# Substitutions in a minibinder for an S-adenosyl methyltransferase

The starting design is a 70-residue minibinder that lays its third strand alongside a strand of its target, an S-adenosyl methyltransferase from Actinomycetes.

Target sequence: MLDFDRPVAVLAVALLHFLPDTARPIETIARLRNSLASGSYLAISHAGNEGPPDQMAAALELYRRTPTPMVLRSRTEIAAFLAGFELVEPGLVYLSQWRPDPDDIVEVRDFDGYVGIGRVAR

Starting binder: QRVKDYEITYDPKLNMLLVIIYLDDGSAVIVLDSFDPNLDPDLTPEEVFEILFRLLVKAASSFFDFDIDQ

A model of the two together, with the target as the first chain:
């Protein structure tokens, strides 16, 4: 059983873009943040709204008829999920830019979506 | 820190993978990821698991880097 008196890292990978604003996901994250011990983390990934139009439309169509349609968000909207956390370097960046291996050639790929990590620093 | 145990659960009502990694100091890593096998026929459950495993290792390494290097 989980012990929330100890640090916990929560990774919500490709999850929050299935929660519409009517589900109040920012409030849900704030409640989680308040329940986490100091030294805990929240890591998220989220589809951006800046990718190539054909790929964005295809992604939206793939999930259109599911119980949880996909919601694309701007970088500013995605950053709001991490409000109240201490952002871990390099902050909210594209997936390809998150601490790449030194031997990799890294290209910025805006269709990969954003990743970010927040620390509970109470 | 070392992995003590882990759990992997798939909830078909939510199309959600839940992975809990228990560390030997009592801390934990919780991964929530969406997965719908009916919407991504090019990926087998084995391929999805491999992708998640790589993400979990990378996330755990980032977690260690922040706790250890300070």
């Amino acid at each position: 059983m989980l012990d929330f008196d100890r640090p916990v890292a929560v990774l919500a990978v490709a999850l929050l873009h299935f929660l519409p604003d009517t589900a109040r996901p920012i409030e849900t994250i704030a409640r989680l943040r308040n329940s986490l011990a100091s030294g805990s983390y929240l890591a998220i990934s989220h589809a951006g709204n800046e990718g190539p139009p054909d790929q964005m439309a295809a992604a939206l169509e793939l999930y259109r008829r599911t119980p949880t349609p996909m919601v694309l968000r701007s970088r500013t909207e995605i950053a709001a999920f991490l409000a109240g956390f201490e952002l871990v370097e390099p902050g909210l960046v594209y997936l390809s830019q998150w601490r790449p291996d030194p031997d990799d050639i890294v290209e910025v790929r805006d269709f990969d979506g954003y990743v970010g990590i927040g620390r509970v620093a109470r | 820190q070392r992995v003590k145990d882990y759990e992997i659960t798939y909830d078909p009502k939510l199309n959600m993978l839940l992975v809990i990694i228990y560390l030997d100091d009592g801390s934990a890593v919780i991964v929530l990821d969406s997965f719908d096998p009916n919407l991504d026929p090019d990926l087998t459950p084995e391929e999805v698991f491999e992708i998640l495993f790589r993400l979990l290792v990378k996330a755990a390494s980032s977690f260690f880097d922040f706790d250890i290097d300070q």

Binder Ala28, Ile30 and Leu32 form backbone hydrogen bonds with target Pro7, Ala9, Leu11 and Val13. Around this pairing, binder Asp25 makes a salt bridge with target Arg6, and the binder's helix sets Phe63 against target Tyr41.

Every structure and outcome here is computed, not measured. Each candidate is compared with its parent, the best design so far. Substitutions always refer to the binder.

## 1. I20L, G26E, A28M

Is it true that I20L, G26E and A28M would leave binding unaffected? No, predicted binding drops.

In the parent, binder Ile20 rests on target Leu2, Gly26 grazes target Arg6, and Ala28 joins the strand pairing. The candidate has no reliable modelled placement, so contacts cannot explain the loss.

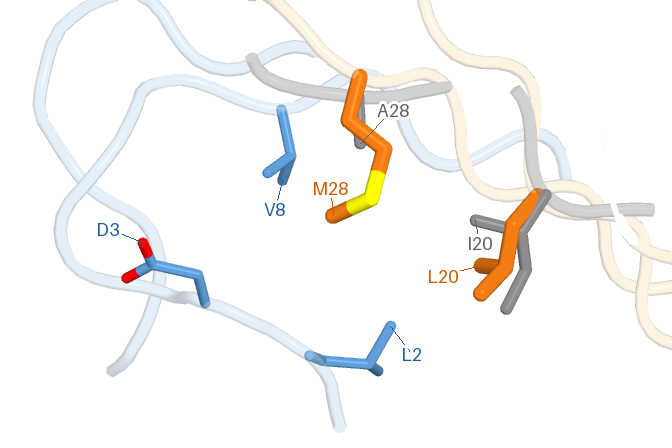
A28M and I20L near target Leu2, Asp3 and Val8, with old side chains gray, new ones orange and target residues blue. Throughout, dashed lines are the polar contacts of just the one model drawn; some don't hold up in repeat predictions, and the text doesn't count them.

## 2. I30V, F66M, D67T

Is binding enhanced by I30V, F66M and D67T? No, it is predicted to be essentially unaltered, and the parent stays.

Binder Val30 gives up target Val8 but retains the backbone bonds and other packing, suggesting that the shorter side chain suffices. Binder Met66 only brushes target Tyr41, and binder Thr67 makes no lasting contact.

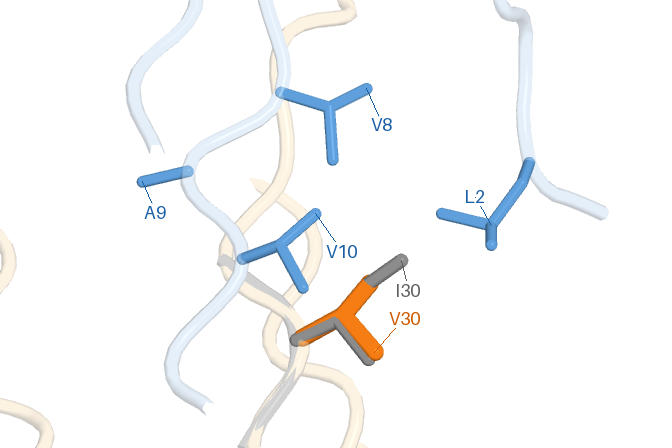
I30V beside target Leu2, Val8, Ala9 and Val10.

## 3. S27Y, D33S, F66Y

Imagine a binder that differs from the parent only by S27Y, D33S and F66Y. How would its affinity compare? It is predicted to be lower.

The parent's Ser27 lies against target Pro7, and its Asp33 against target Val13. The candidate cannot be placed with confidence, leaving the cause open.

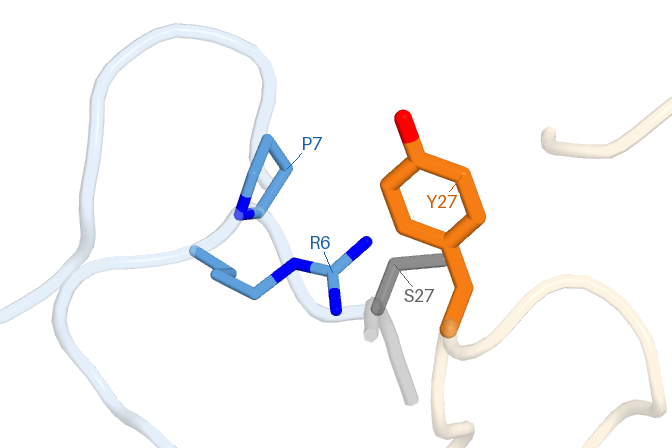
S27Y near target Arg6 and Pro7.

## 4. D25E, L32N

Should D25E and L32N go into affinity maturation? No, they seem to undermine predicted binding.

Binder Asp25 pairs with target Arg6, while binder Leu32 covers target Leu15. A longer acid might fit less well, and polar asparagine might suit leucine poorly, but the candidate's position is too uncertain to tell.

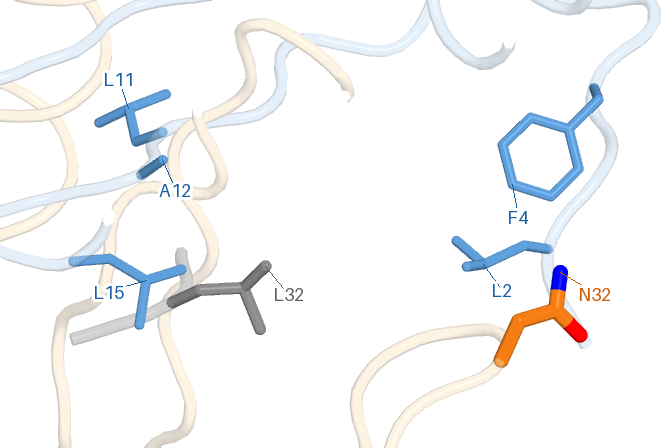
L32N laid onto the parent's pose, near target Leu11, Ala12 and Leu15.

## 5. Y22F, D33T

Do Y22F and D33T give the target a stronger partner? Yes, in the prediction, and this candidate becomes the parent.

Binder Phe22 lies on target Met1 and Leu2, as tyrosine did. Binder Thr33 keeps the contact with target Val13 and adds a hydrogen bond to its backbone. Threonine also suits strands, making it a plausible contributor, though neither substitution is tested alone.

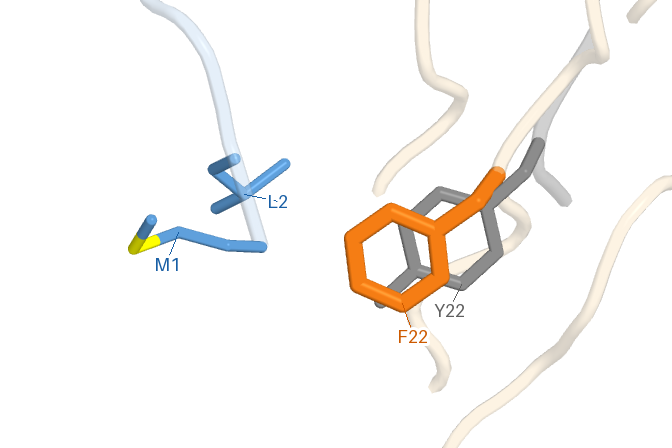
Y22F beside target Met1 and Leu2.

## 6. D5R, N15R, I30V, N38L

Would D5R, N15R, I30V and N38L leave binding unaffected? No, computed binding rises, and all four are carried forward.

Binder Asn15 only grazes target Pro67 and Thr68, whereas the longer arginine hydrogen-bonds to Thr68, which may explain the gain. Binder Val30 again releases target Val8, while binder Arg5 and Leu38 make little or no contact.

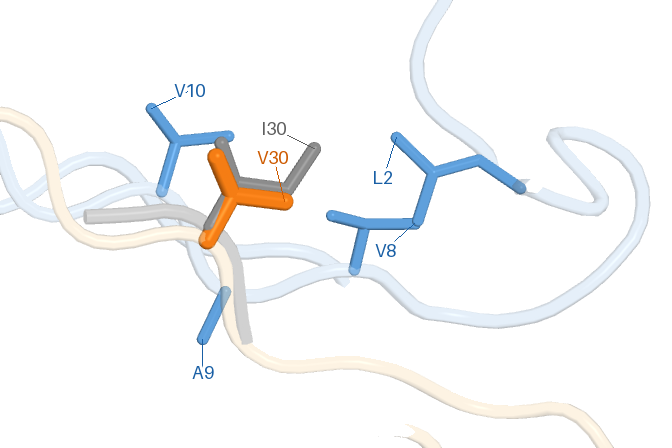
I30V among target Leu2, Val8, Ala9 and Val10.

## 7. D36E, L56A, F63D

Is binding enhanced by D36E, L56A and F63D? No, it is predicted to be greatly diminished.

Binder Phe63 covers target Ala9, Leu11, Tyr41 and Ile117. Aspartate trades that packing for a backbone hydrogen bond to target Tyr41 and a salt bridge with target Arg99. Binder Ala56 loses target Val13, while binder Glu36 meets target Tyr63. The binder shifts and loses its salt bridge to target Arg6, so the damage may be spread across the interface.

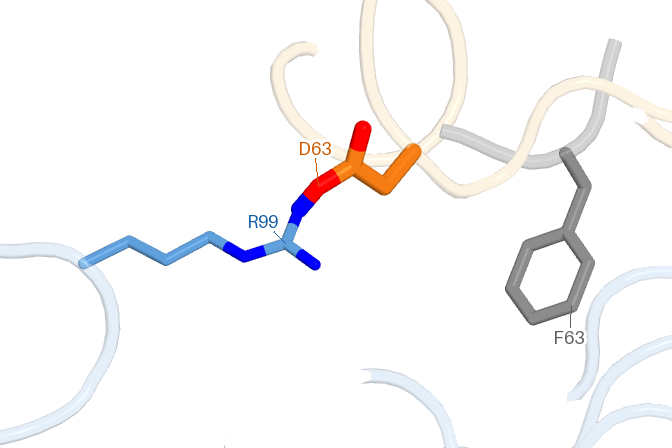
F63D near target Arg99, with the parent laid onto the new pose.

## 8. S27A, V57I, F64L

Suppose the parent acquires S27A, V57I and F64L. How would its affinity compare? Modelled affinity is lower.

Binder Phe64 spans target Pro7, Val8, Ala9 and Tyr41, but leucine reaches only Ala9 and Tyr41. Binder Ala27 also loosens contact with target Pro7, and binder Ile57 stays off the interface. Thinner coverage of this patch may be responsible.

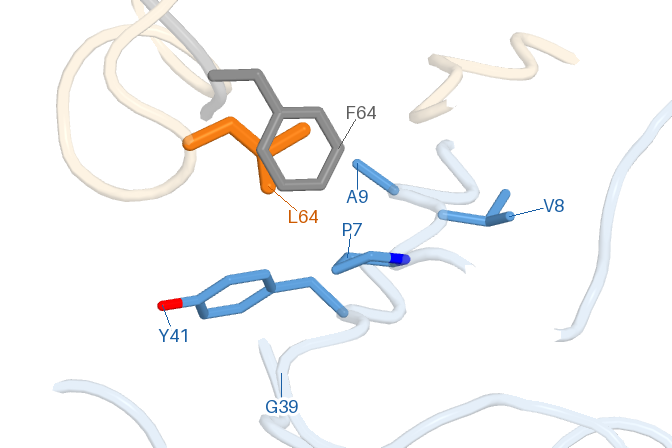
F64L near target Pro7, Val8, Ala9 and Tyr41.

## 9. L56A, A59V, F63D

Do L56A, A59V and F63D belong in affinity maturation? Yes, they seem to boost predicted binding, and the candidate becomes the parent.

Binder Ala56 and Asp63 make no persistent contact, Val59 brushes target Ala9 and Leu11, and binder Leu55 settles onto target Leu11. These contacts hardly explain the gain. Candidate 7 shares L56A and F63D, so the contrast comes from adding A59V, omitting D36E, or both.

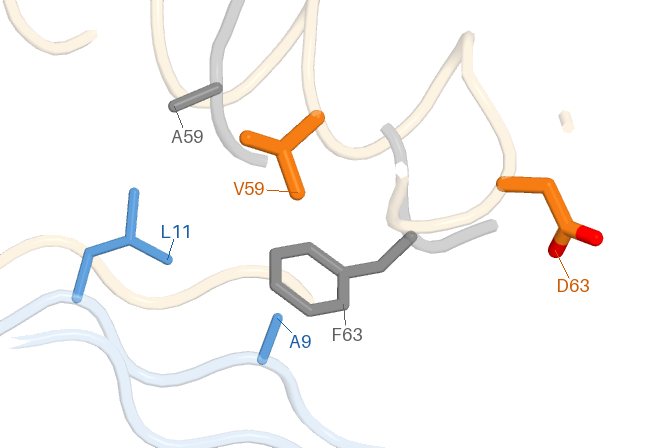
F63D and A59V with target Ala9 and Leu11, the parent laid onto the new pose.

## 10. A28S, V29I, L39A, F64L

Could A28S, V29I, L39A and F64L give the target a stronger partner? No, a far weaker one is predicted.

Binder Ser28 preserves the backbone pairing, but Ile29 only skims target Ala9 and Leu11. Binder Ala39 loses target Tyr63, and binder Leu64 loses target Pro7 and Ala9. These losses of hydrophobic packing probably add up.

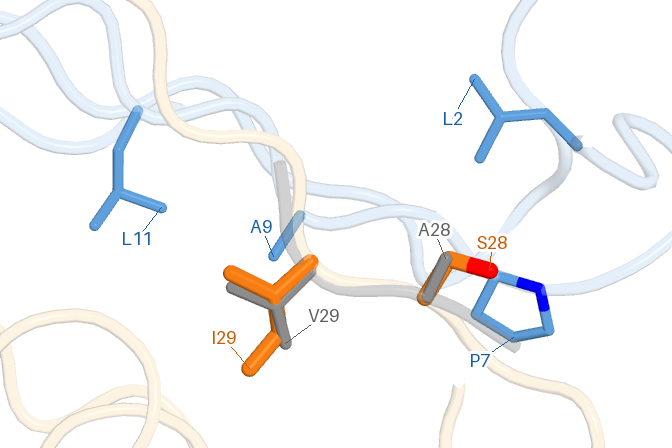
A28S and V29I near target Leu2, Pro7, Ala9 and Leu11.

## 11. D25R, V31I, L39V, D67S

Is it true that D25R, V31I, L39V and D67S would make no difference? No, binding is expected to drop.

Binder Arg25 keeps the backbone hydrogen bond to target Arg6 but replaces a salt bridge with neighbouring positive charges. That is a likely cost, since binder Ile31 and Val39 maintain their packing and Ser67 gives up only a glancing contact.

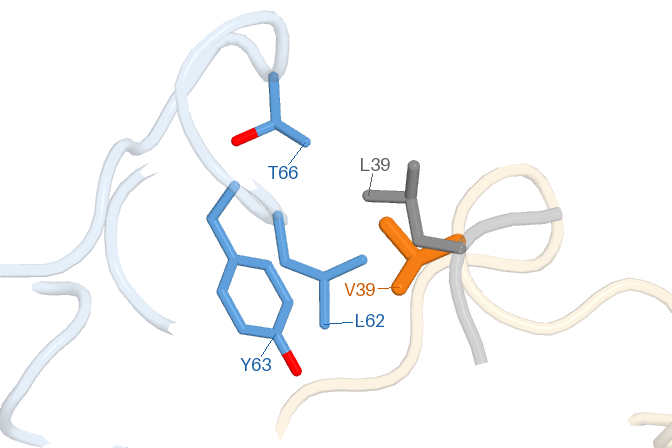
L39V beside target Leu62, Tyr63 and Thr66.

## 12. A28S, V29I, T33Q

Do A28S, V29I and T33Q enhance binding? No, predicted binding is diminished.

Binder Gln33 still touches target Val13 but lacks threonine's hydrogen bond to its backbone, perhaps because its polar group sits farther out. Binder Ser28 and Ile29 behave as in candidate 10 and may share the blame.

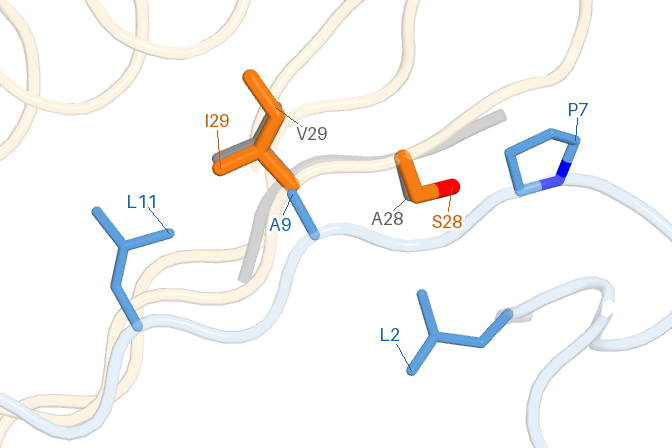
A28S and V29I alongside target Leu2, Pro7, Ala9 and Leu11.

## 13. V29I, V31A, S62R

Picture the parent with V29I, V31A and S62R. How would its affinity compare? Predicted affinity is higher, and all three are kept.

Binder Ile29 now rests on target Ala9, while the smaller Ala31 withdraws from target Leu11, possibly making room. Binder Arg62 touches the target only lightly, but neighbouring Asp63 gains packing on target Trp98 and a salt bridge with target Arg99. The benefit may therefore be indirect.

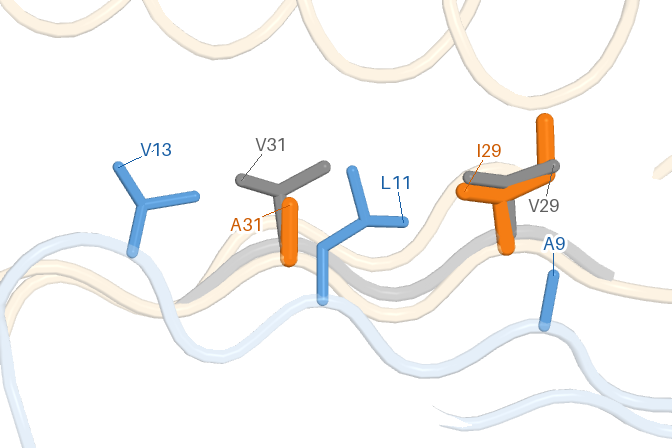
V29I and V31A near target Ala9, Leu11 and Val13.

## 14. L55F, F64L, F66W

Should L55F, F64L and F66W go into affinity maturation? Yes, they seem to boost computed binding, giving a new parent.

Binder Phe55 covers target Leu11 as well as Val13. Binder Trp66 lies across target Pro7, Val8 and Ala9, gaining Val8 and leaving Tyr41, while binder Leu64 retains only target Tyr41 and Ile117. The larger aromatics may supply coverage that F64L leaves missing in candidates 8 and 10.

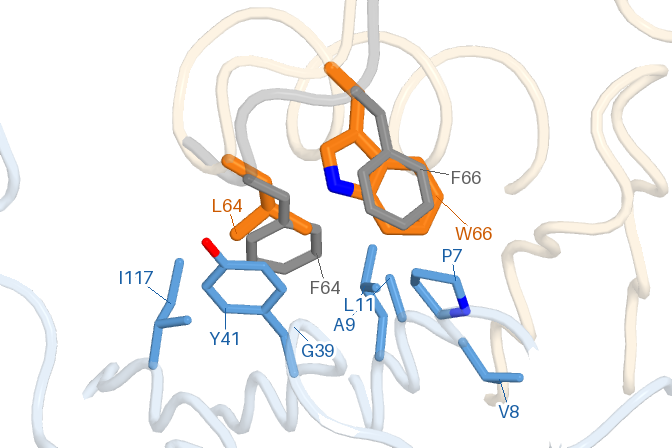
F66W and F64L near target Pro7, Val8, Ala9, Tyr41 and Ile117.

## 15. R15W, A28V, T33N

Would R15W, A28V and T33N make a stronger partner for the target? No, the modelled partner is much weaker.

Binder Trp15 lies on target Thr66 and Pro67 but forfeits arginine's hydrogen bonds to target Thr68. Binder Val28 adds contact with target Leu2. Binder Asn33 bonds to target Val13 without packing there, and binder Leu32 loses its backbone bond to that residue, suggesting a frayed strand pairing.

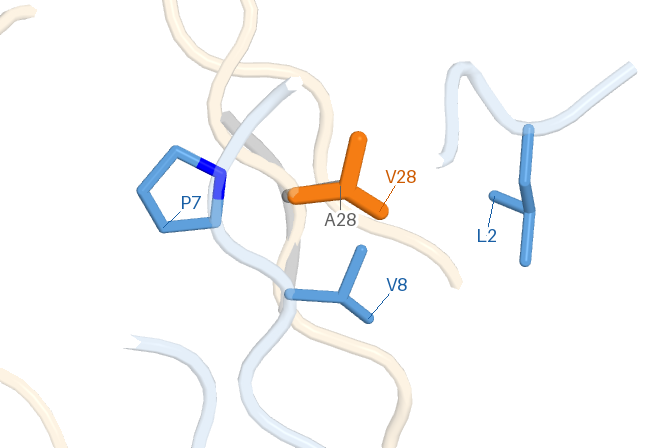
A28V near target Leu2, Pro7 and Val8.

## 16. F22Y, R54D, Q70N

Is it true that F22Y, R54D and Q70N would leave binding unaffected? Yes, predicted binding is essentially unchanged, so the parent stays.

Binder Tyr22 adds a hydrogen bond to the backbone of target Met1, which may merely replace a bond to water. Binder positions 54 and 70 remain off the interface.

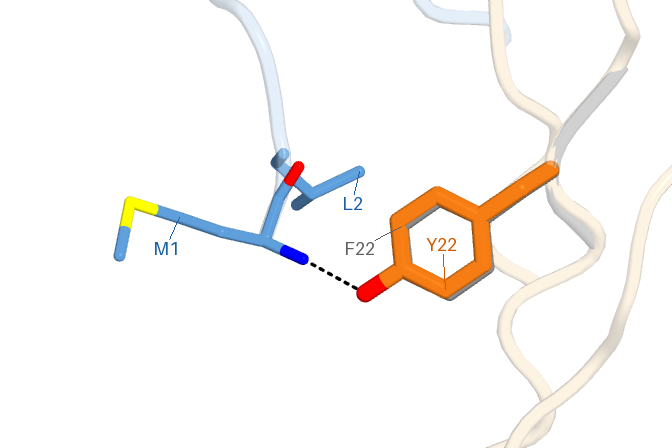
F22Y beside target Met1 and Leu2.

## 17. R15Y, L32Y, L39Y

Is binding enhanced by R15Y, L32Y and L39Y? No, the prediction shows it diminished.

Binder Tyr15 meets target Pro67 but loses the hydrogen bonds to target Thr68, a possible cost shared with candidate 15. Binder Tyr32 keeps leucine's contacts, while Tyr39 moves from target Tyr63 to Thr66. Binder Thr33 also stops packing against target Val13.

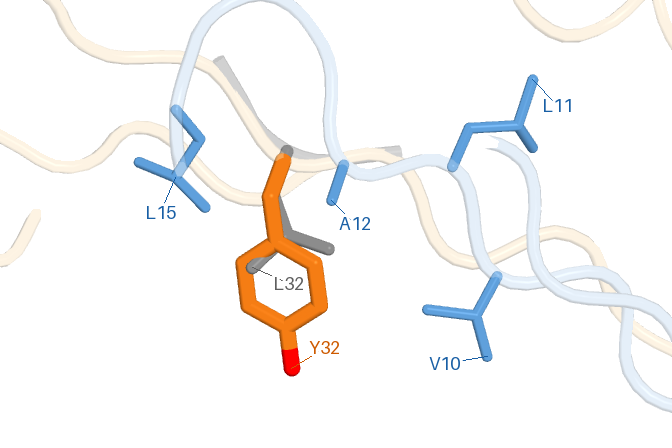
L32Y near target Val10, Leu11, Ala12 and Leu15.

## 18. Y6V, M16I, L38K

Imagine the parent altered only by Y6V, M16I and L38K. How would its affinity compare? Predicted affinity is comparable, and the parent is retained.

Binder Ile16 covers target Leu15 as methionine does, so either hydrophobic side chain appears adequate. Binder positions 6 and 38 have no stable target contact before or after.

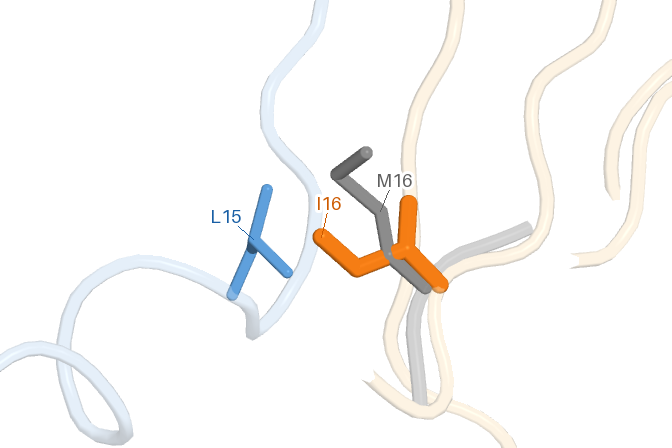
M16I beside target Leu15.

## 19. F55D, R62A, L64E, W66Y

Should F55D, R62A, L64E and W66Y enter affinity maturation? No, they seem to undermine predicted binding severely.

Binder Asp55 scarcely reaches target Leu11, Glu64 loses target Tyr41 and Ile117, and Tyr66 leaves target Pro7, Val8 and Ala9. Binder Ala62 changes little in contact, but the salt bridge to target Arg6 disappears. Burying acids against hydrophobic surface is costly, which probably contributes.

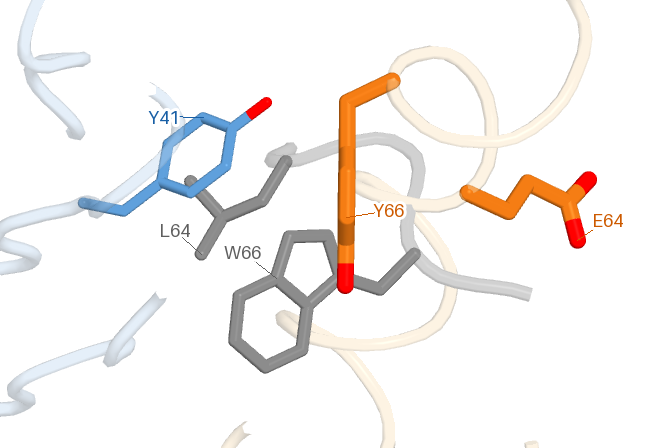
W66Y and L64E near target Tyr41, with the parent laid onto the new pose.

## What this target wants from a binder

Candidate 14 is the best design overall, with a confidently modelled interface and far better predicted binding than the start. It accumulates the substitutions of candidates 5, 6, 9, 13 and 14.

Final binder: QRVKRYEITYDPKLRMLLVIIFLDDGSAIVALTSFDPLLDPDLTPEEVFEILFRFAVKVASRDLDWDIDQ

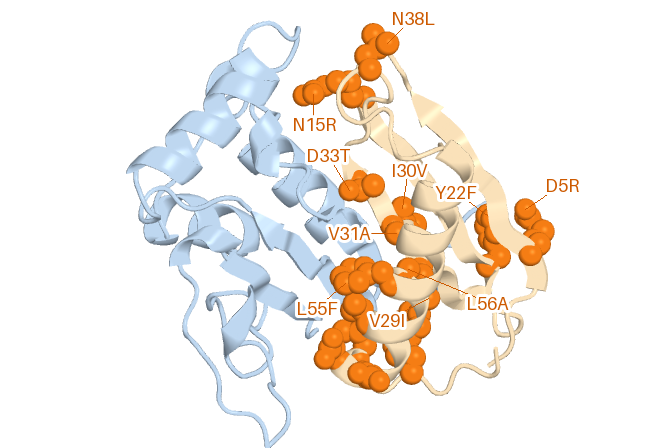
The final complex, with the target pale blue, the binder pale orange and side chains that differ from the start as orange spheres.

The predictions favor a binder strand whose positions 28, 30 and 32 pair with the target backbone from Pro7 to Val13. On the binder, they favor alanine at 28, valine or isoleucine at 30, leucine at 32, and threonine at 33, which both packs and hydrogen-bonds.

They also favor hydrophobic cover around that pairing: an aromatic at binder 22 for target Met1 and Leu2, Leu39 for target Tyr63, Phe55 and Val59 for target Leu11, Leu64 for target Tyr41 and Ile117, and Trp66 for target Pro7 to Ala9. Polar anchors complete the interface, with binder Arg15, Asp25 and Asp63 engaging target Thr68, Arg6 and Arg99, respectively.

The predictions disfavor candidates with acids at binder 55 and 64, aromatics at 15, a positive charge at 25, or leucine at 64 without added aromatic bulk nearby. Because every candidate combines substitutions, these preferences are inferences, and a side chain's value can depend on its neighbours.